# Fitting a nanobody to the surface of CmtR

How does a binder grip a surface where greasy and charged side chains sit side by side? This site on the HTH-type transcriptional regulator CmtR, from Actinomycetes, mixes leucines and alanines with glutamates, aspartates and arginines. Shielding nonpolar groups from water is favorable, but covering a charge is costly unless it finds a partner.

Target sequence: MLTIAPEIEVLARFGRALADPIRCRILLALREAPAHPADLAELLGISRTRLSNHLACLRDCGLVVAVPVGRRTRYELADPRLGHALDDLRTAVVAVAADSTCPDAADKNCC

Starting nanobody sequence: QVQLVESGGRLVQTGGSLRLSCAASGDTSSIFVMGWFRQAPGKEREFVAAIWRRDGSTYYADSVAGRFTISRDNAKNTVALQMNSLKPEDTAIYYCAAYAKSSDGISKSYWGQGTQVTVSS

This is the structural model for those sequences.
Amino acid sequence: MLTIAPEIEVLARFGRALADPIRCRILLALREAPAHPADLAELLGISRTRLSNHLACLRDCGLVVAVPVGRRTRYELADPRLGHALDDLRTAVVAVAADSTCPDAADKNCC
Amino acid sequence: QVQLVESGGRLVQTGGSLRLSCAASGDTSSIFVMGWFRQAPGKEREFVAAIWRRDGSTYYADSVAGRFTISRDNAKNTVALQMNSLKPEDTAIYYCAAYAKSSDGISKSYWGQGTQVTVSS
């Protein structure tokens, strides 16, 4: 069995994490400040159960960490460099011409 | 600490329009999101709309998308909710909310007292 290159797998996992608008909003909120799950669910307009599922996904992908604070838990970005990367990614994508289209018309979810 | 004061709630007829306003005071520089929630009698408080300070981007509950518009005046630390095509199910107390980085570095929510909106048949 051939070994899959780790950097390709990391990039693909990061891309799958960002493909969901709710997970993007979680990351952008945590870029601003660490948050308790209750406040984050409220801010995003979603149930605590739905938020918990997304936080578990982000935690398992290594993008957020859960930090105990007394009997409560706060979430934060796993590394502050992730906040800078999100900023750079947003800037790079906005710089693409508005009339750009995905070259593969057979894959409707490409963009 | 942040204080929020809502205004503009009143009785309107179905199909009508109404504009709510919310003014923030206190430590407003720490606010990163402001928004609106509502609570109908006997129901849980629900999200309506929010606007981000950083880039002005907005997001809405599905039930109000296309009918409501949130806007912000950064210089005055106010947000407004323009409500068009009002329906009886929009009847609720509307609360302004702000999400800010507190002194301990963790995000915290702040709430106004609410303003009543009633949409008659």

All structures and changes in binding here come from computation, not measurement. Each trial makes replacements in the parent sequence, meaning the best design so far. Residues belong to the binder unless identified as the target's, and numbering is sequential along each chain rather than by antibody convention.

## 1. K101L/S103G/S107W

By the predictions, K101L/S103G/S107W appears to boost binding. In the CDR3 loop, S107 offers only a backbone hydrogen bond to the backbone of target P34. W107 keeps it, bonds to the backbone of target A33, and nestles among target A29, A33, A35, D39, L40 and L43. L101 rests on target A33 as the lysine does, while position 103 makes no lasting contact.

The large indole ring is the likeliest contributor because it covers nonpolar surface, although this trial cannot separate the replacements. All three enter the parent sequence.

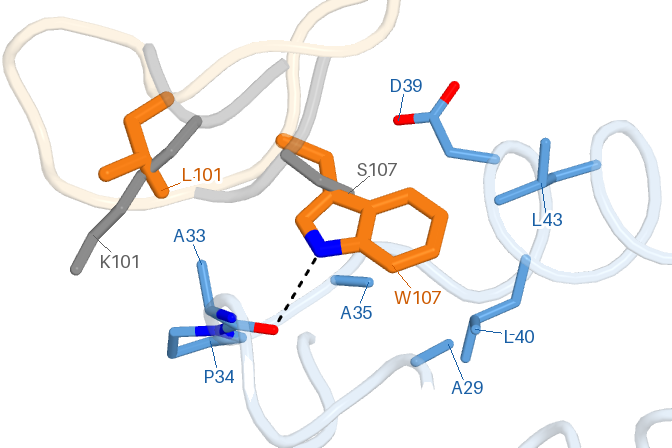
S107W and K101L are shown with target A29, A33, P34, A35, D39, L40 and L43, with old side chains gray, new ones orange and target residues blue. Throughout, dashed lines are the polar contacts of just the one model drawn; the description keeps to bonds found in a majority of the models.

## 2. D55G/W107S

As for D55G/W107S, the binder is predicted to end up binding far worse. Glycine removes the CDR2 carboxylate that forms a salt bridge with target R90, and serine removes the broad indole surface. The variant cannot be placed reliably on the target, so its contacts are unknown. Either loss could matter, and the parent sequence stays.

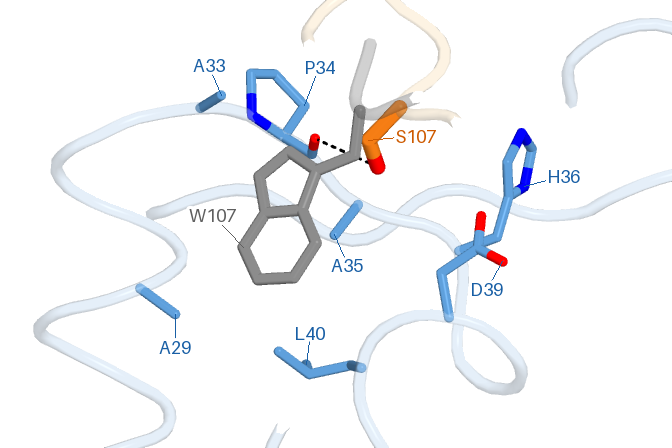
W107S is shown with target A29, A33, P34, A35, H36, D39 and L40.

## 3. G105N

The G105N variant's predicted affinity probably stays level with that of the parent sequence. G105 in CDR3 grazes target A33 and P34, and asparagine only brushes target P34 and R74, suggesting a peripheral position. A hydrogen bond from S57 to target R90 disappears without evident cost. Glycine is kept.

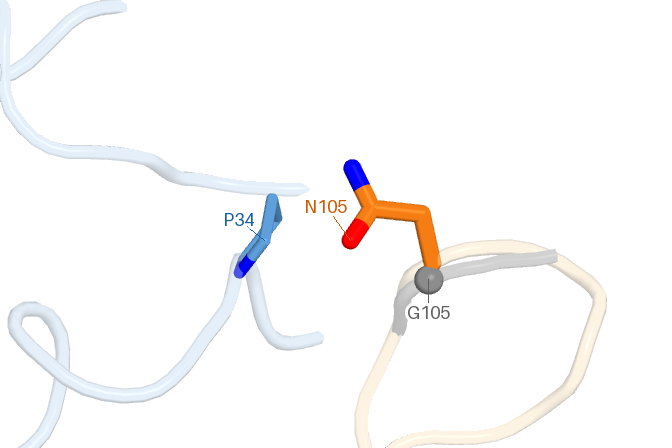
G105N is shown with target P34.

## 4. I106D/W107I

Introduced into this binder, I106D/W107I is a large setback for predicted binding. I106 lies against target P34, A35 and R74. Aspartate might pair with that arginine, but it is a poor match for proline and alanine. Isoleucine at 107 remains hydrophobic yet lacks the indole's breadth and hydrogen-bond donor. No dependable arrangement emerges to test these explanations, and both replacements are dropped.

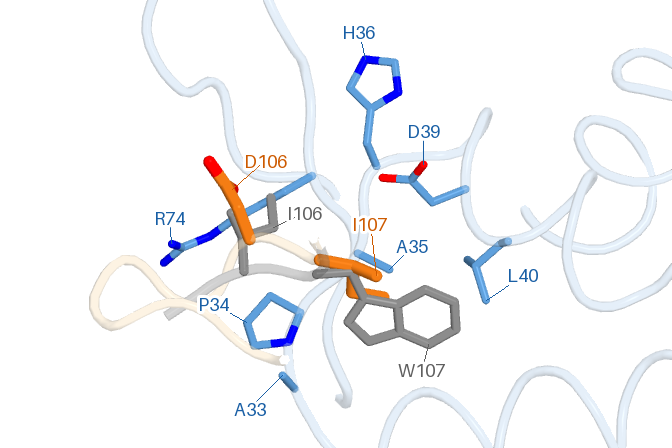
W107I and I106D are laid onto the earlier design's pose, near target A33, P34, A35, D39 and R74.

## 5. F32L

According to the calculations, F32L appears to compromise binding. The CDR1 phenylalanine leans on target E32, whereas leucine only skims target E32 and A33. Elsewhere, L101 leaves target A33, I106 leaves target A35, and S57 loses its bond to target R90. A flat ring may fill this space better than a branched chain. F32 stays.

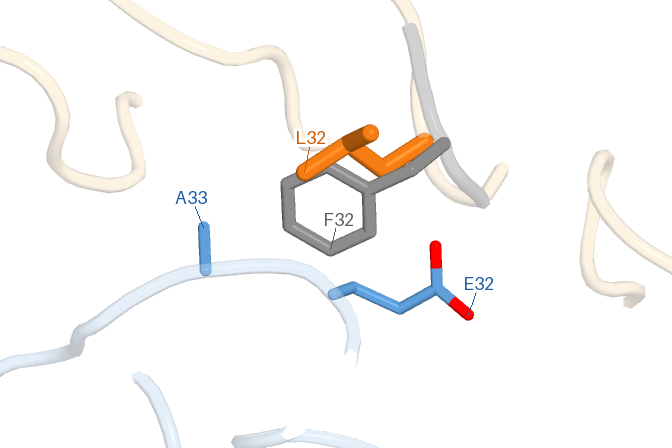
F32L is shown with target E32 and A33.

## 6. F32N/Y59W/Y99R

With F32N/Y59W/Y99R, the binder ends up with far worse modelled binding. In the parent sequence, F32 meets target E32, Y59 in CDR2 lies against target R25, and Y99 in CDR3 touches target L43 while hydrogen bonding to target E42. The replacements exchange two rings for polar or charged groups and enlarge the third. Without a trustworthy structure or separate variants, blame cannot be divided here. None is retained.

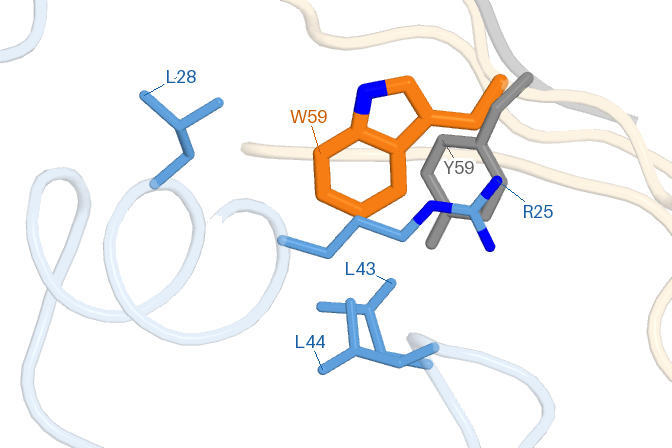
Y59W is shown with target R25, L28, L43 and L44.

## 7. V33A/S109P

The V33A/S109P variant's computed affinity probably rises above that of the parent sequence. In CDR3, S109 hardly reaches target D39 and E42, while proline settles against target D39 and may stiffen the loop. In CDR1, shrinking V33 to alanine loosens its contact with target L43, but neighboring F32 now reaches target A29 and L43.

W52 also shifts from target E32 to target L28, and the S57 and L101 contacts lapse. A smaller residue may let the rings seat better, though neither replacement is tested alone. Both join the parent sequence.

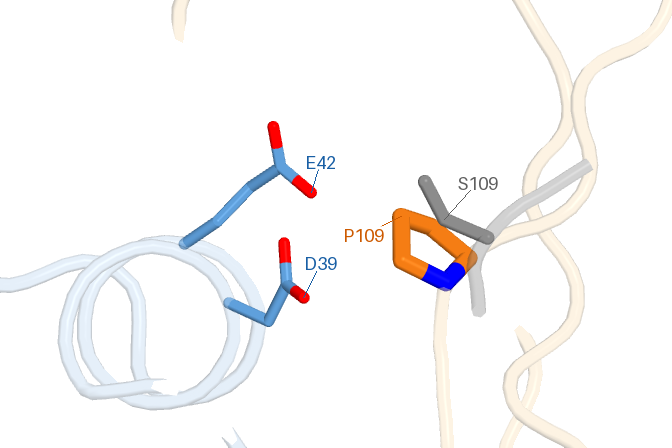
S109P is shown with target D39 and E42.

## 8. Y99R

Introduced alone, Y99R is a large setback for predicted binding. Tyrosine gives target E42 a hydrogen bond and target L43 a ring to rest against. Arginine looks complementary to glutamate, yet the variant finds no convincing placement. The position probably needs tyrosine's shape and nonpolar surface more than a positive charge, which could also account for much of trial 6. Y99 remains.

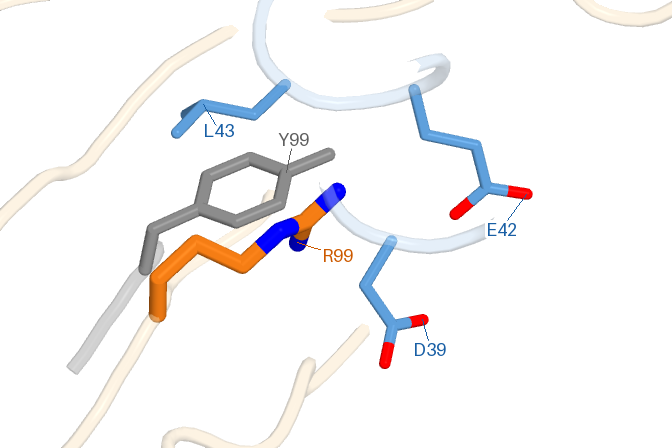
Y99R is shown with target D39, E42 and L43.

## 9. M34V

By the predictions, M34V appears to strengthen binding. Neither side chain at this CDR1 position touches the target consistently, and the only contact change is that Y59 leaves target L43. The contacts therefore do not explain the gain, although valine could alter how the loop is supported from within. V34 enters the parent sequence.

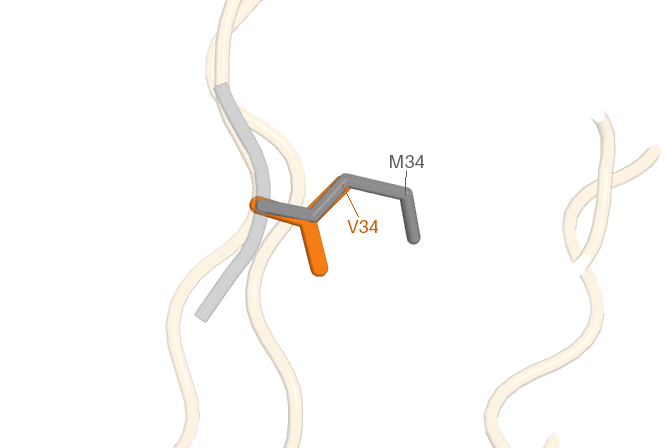
M34V is shown with no target residue close enough to be drawn.

## 10. I106L/W107S

As for I106L/W107S, the binder is expected to bind far worse. I106 now sits against target P34 and H36, and leucine preserves its size and greasiness. Serine, however, cannot replace an indole that spreads from target A29 to L43 and bonds to the target backbone. That seems the likelier cause, but the variant's placement is too uncertain to inspect. The parent sequence is unchanged.

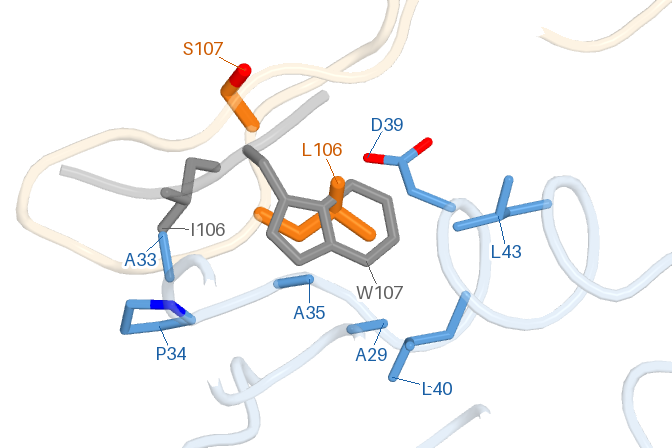
W107S and I106L are laid onto the earlier design's pose, near target A29, A33, P34, D39 and L43.

## 11. Y99F/I106E/W107S

The Y99F/I106E/W107S variant's predicted affinity probably sinks far below that of the parent sequence. F99 still touches target L43 but has no hydroxyl for target E42. E106 hydrogen bonds to target H36 and lies against it and target R74, while S107 keeps only the backbone bond to target P34. The new polar contact apparently cannot repay the combined losses, and all three replacements are discarded.

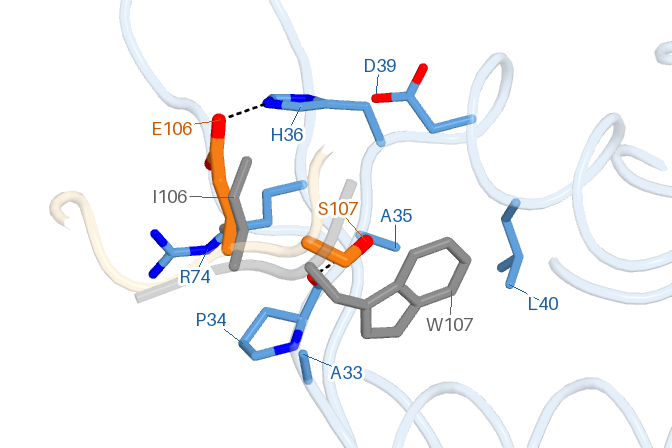
W107S and I106E are shown with target A33, P34, A35, H36, D39, L40 and R74.

## 12. F32D/A33R/R54H

Introduced together, F32D/A33R/R54H is a severe setback for computed binding. Binder F32 and A33 both lie near target L43, so the replacements bring charges toward a nonpolar patch, and D32 may also repel target E32. In CDR2, histidine probably gives up the salt bridge from R54 to target D87. These remain inferences because no reliable complex is obtained. Nothing is carried forward.

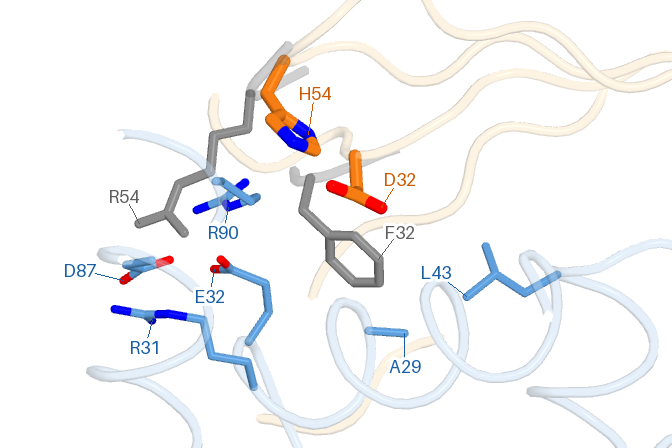
R54H and F32D are shown with target A29, R31, E32, L43, D87 and R90.

## 13. F32V

According to the calculations, F32V appears to weaken binding. Valine keeps contact with target E32 but falls short of target A29 and L43. Binder A33 and F47 close in on target L43, yet W107 loses both its packing and its hydrogen bond at target A29. Together with F32L, this suggests that hydrophobicity is insufficient without the ring's reach. F32 is kept.

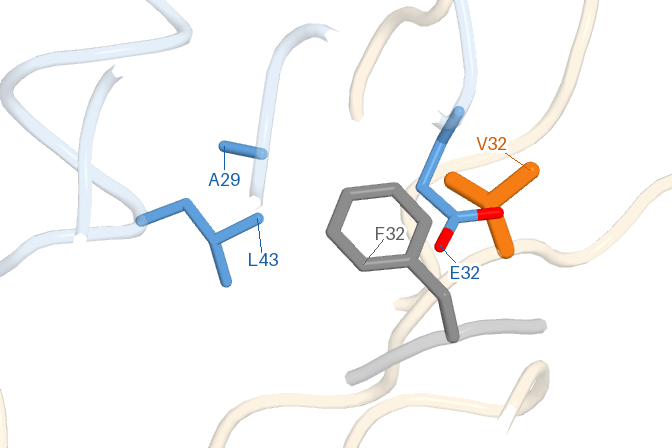
F32V is shown with target A29, E32 and L43.

## 14. R54A/Y99D

With R54A/Y99D, the binder is predicted to end up binding far worse. Alanine relieves the crowding of R54's positive charge by target R31 and R90, but sacrifices its bridge to target D87. Aspartate at 99 removes the ring beside target L43 and would put a negative charge near target E42. The binding geometry is unresolved, so neither replacement can be singled out. Both are dropped.

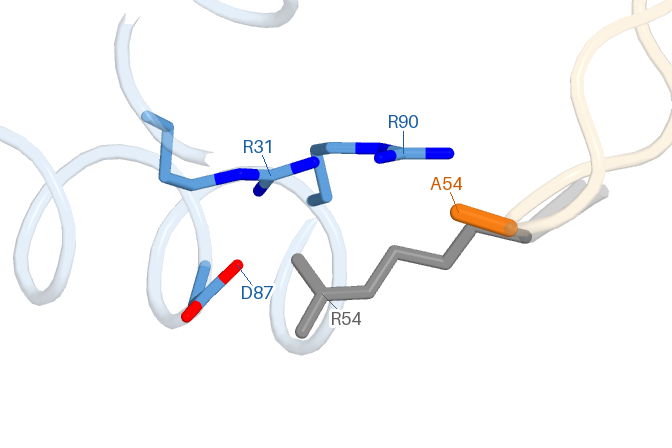
R54A is laid onto the earlier design's pose, near target R31, D87 and R90.

## 15. D55R

The D55R variant's modelled affinity probably falls below that of the parent sequence. D55 forms a salt bridge with target R90. Arginine still lies against that residue and adds a hydrogen bond to target T91, but it turns an attractive charge pair into a repulsive one. The reversal likely outweighs the new bond, and D55 stays.

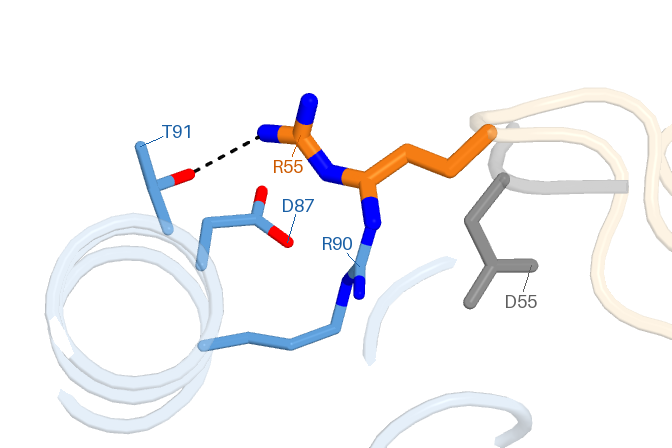
D55R is shown with target D87, R90 and T91.

## 16. W107S

Introduced by itself, W107S is a large setback for predicted binding. The tryptophan's extensive contacts shrink to a glancing touch on target D39. I106 takes over the backbone bond to target P34, while Y99 loses its bond to target E42 and W52 leaves target L28. This isolates the importance of W107 and suggests that it also holds its neighbors in register. The parent sequence stands.

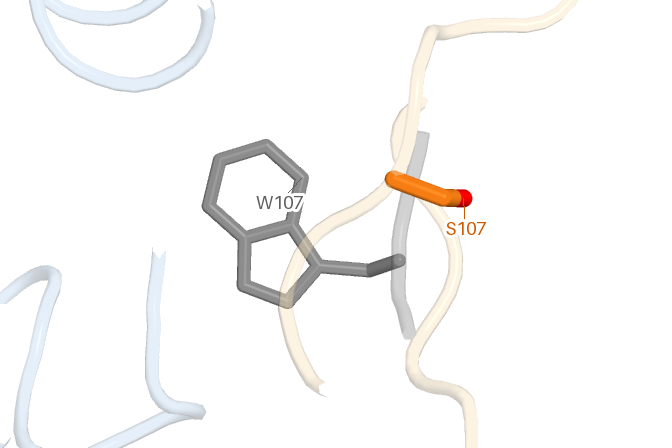
W107S is shown with the old binder laid onto the new pose and no target residue close enough to be drawn.

## What this target wants

The best design comes from trial 9 and carries V33A/M34V/K101L/S103G/S107W/S109P. It is predicted to bind far better than the starting nanobody, with a confidently modelled interface.

Final sequence: QVQLVESGGRLVQTGGSLRLSCAASGDTSSIFAVGWFRQAPGKEREFVAAIWRRDGSTYYADSVAGRFTISRDNAKNTVALQMNSLKPEDTAIYYCAAYALSGDGIWKPYWGQGTQVTVSS

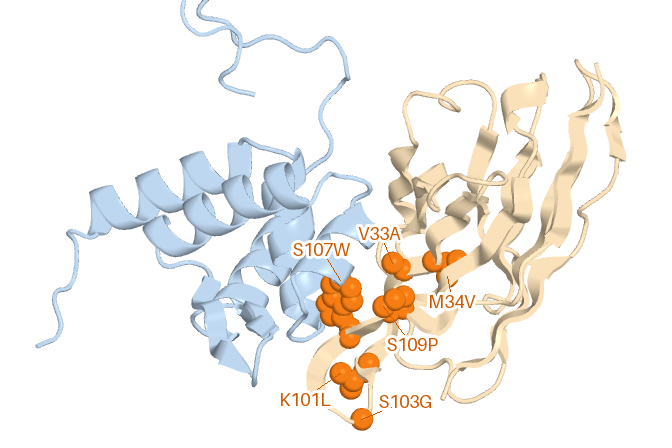
The final complex is shown with the target pale blue, the binder pale orange and side chains that differ from the start as orange spheres.

The predictions favor aromatic side chains gathered around target A29 and L43. The clearest preference is tryptophan at 107, which combines broad packing with hydrogen bonds to the target backbone. Tyrosine at 99 serves both target L43 and E42, and phenylalanine at 32 does better than leucine or valine. W52, Y59 and I106 extend the contact surface alongside framework F37, F47 and W111, though their individual contributions are untested.

Near target R90, the predictions favor a negative charge at 55. They also favor alanine at 33 with proline at 109, supported only as a pair, and valine at 34, while position 105 tolerates asparagine. They argue against shrinking the rings at 32 and 107, placing a positive charge at 55, or trading Y99 for arginine merely because a target glutamate lies nearby.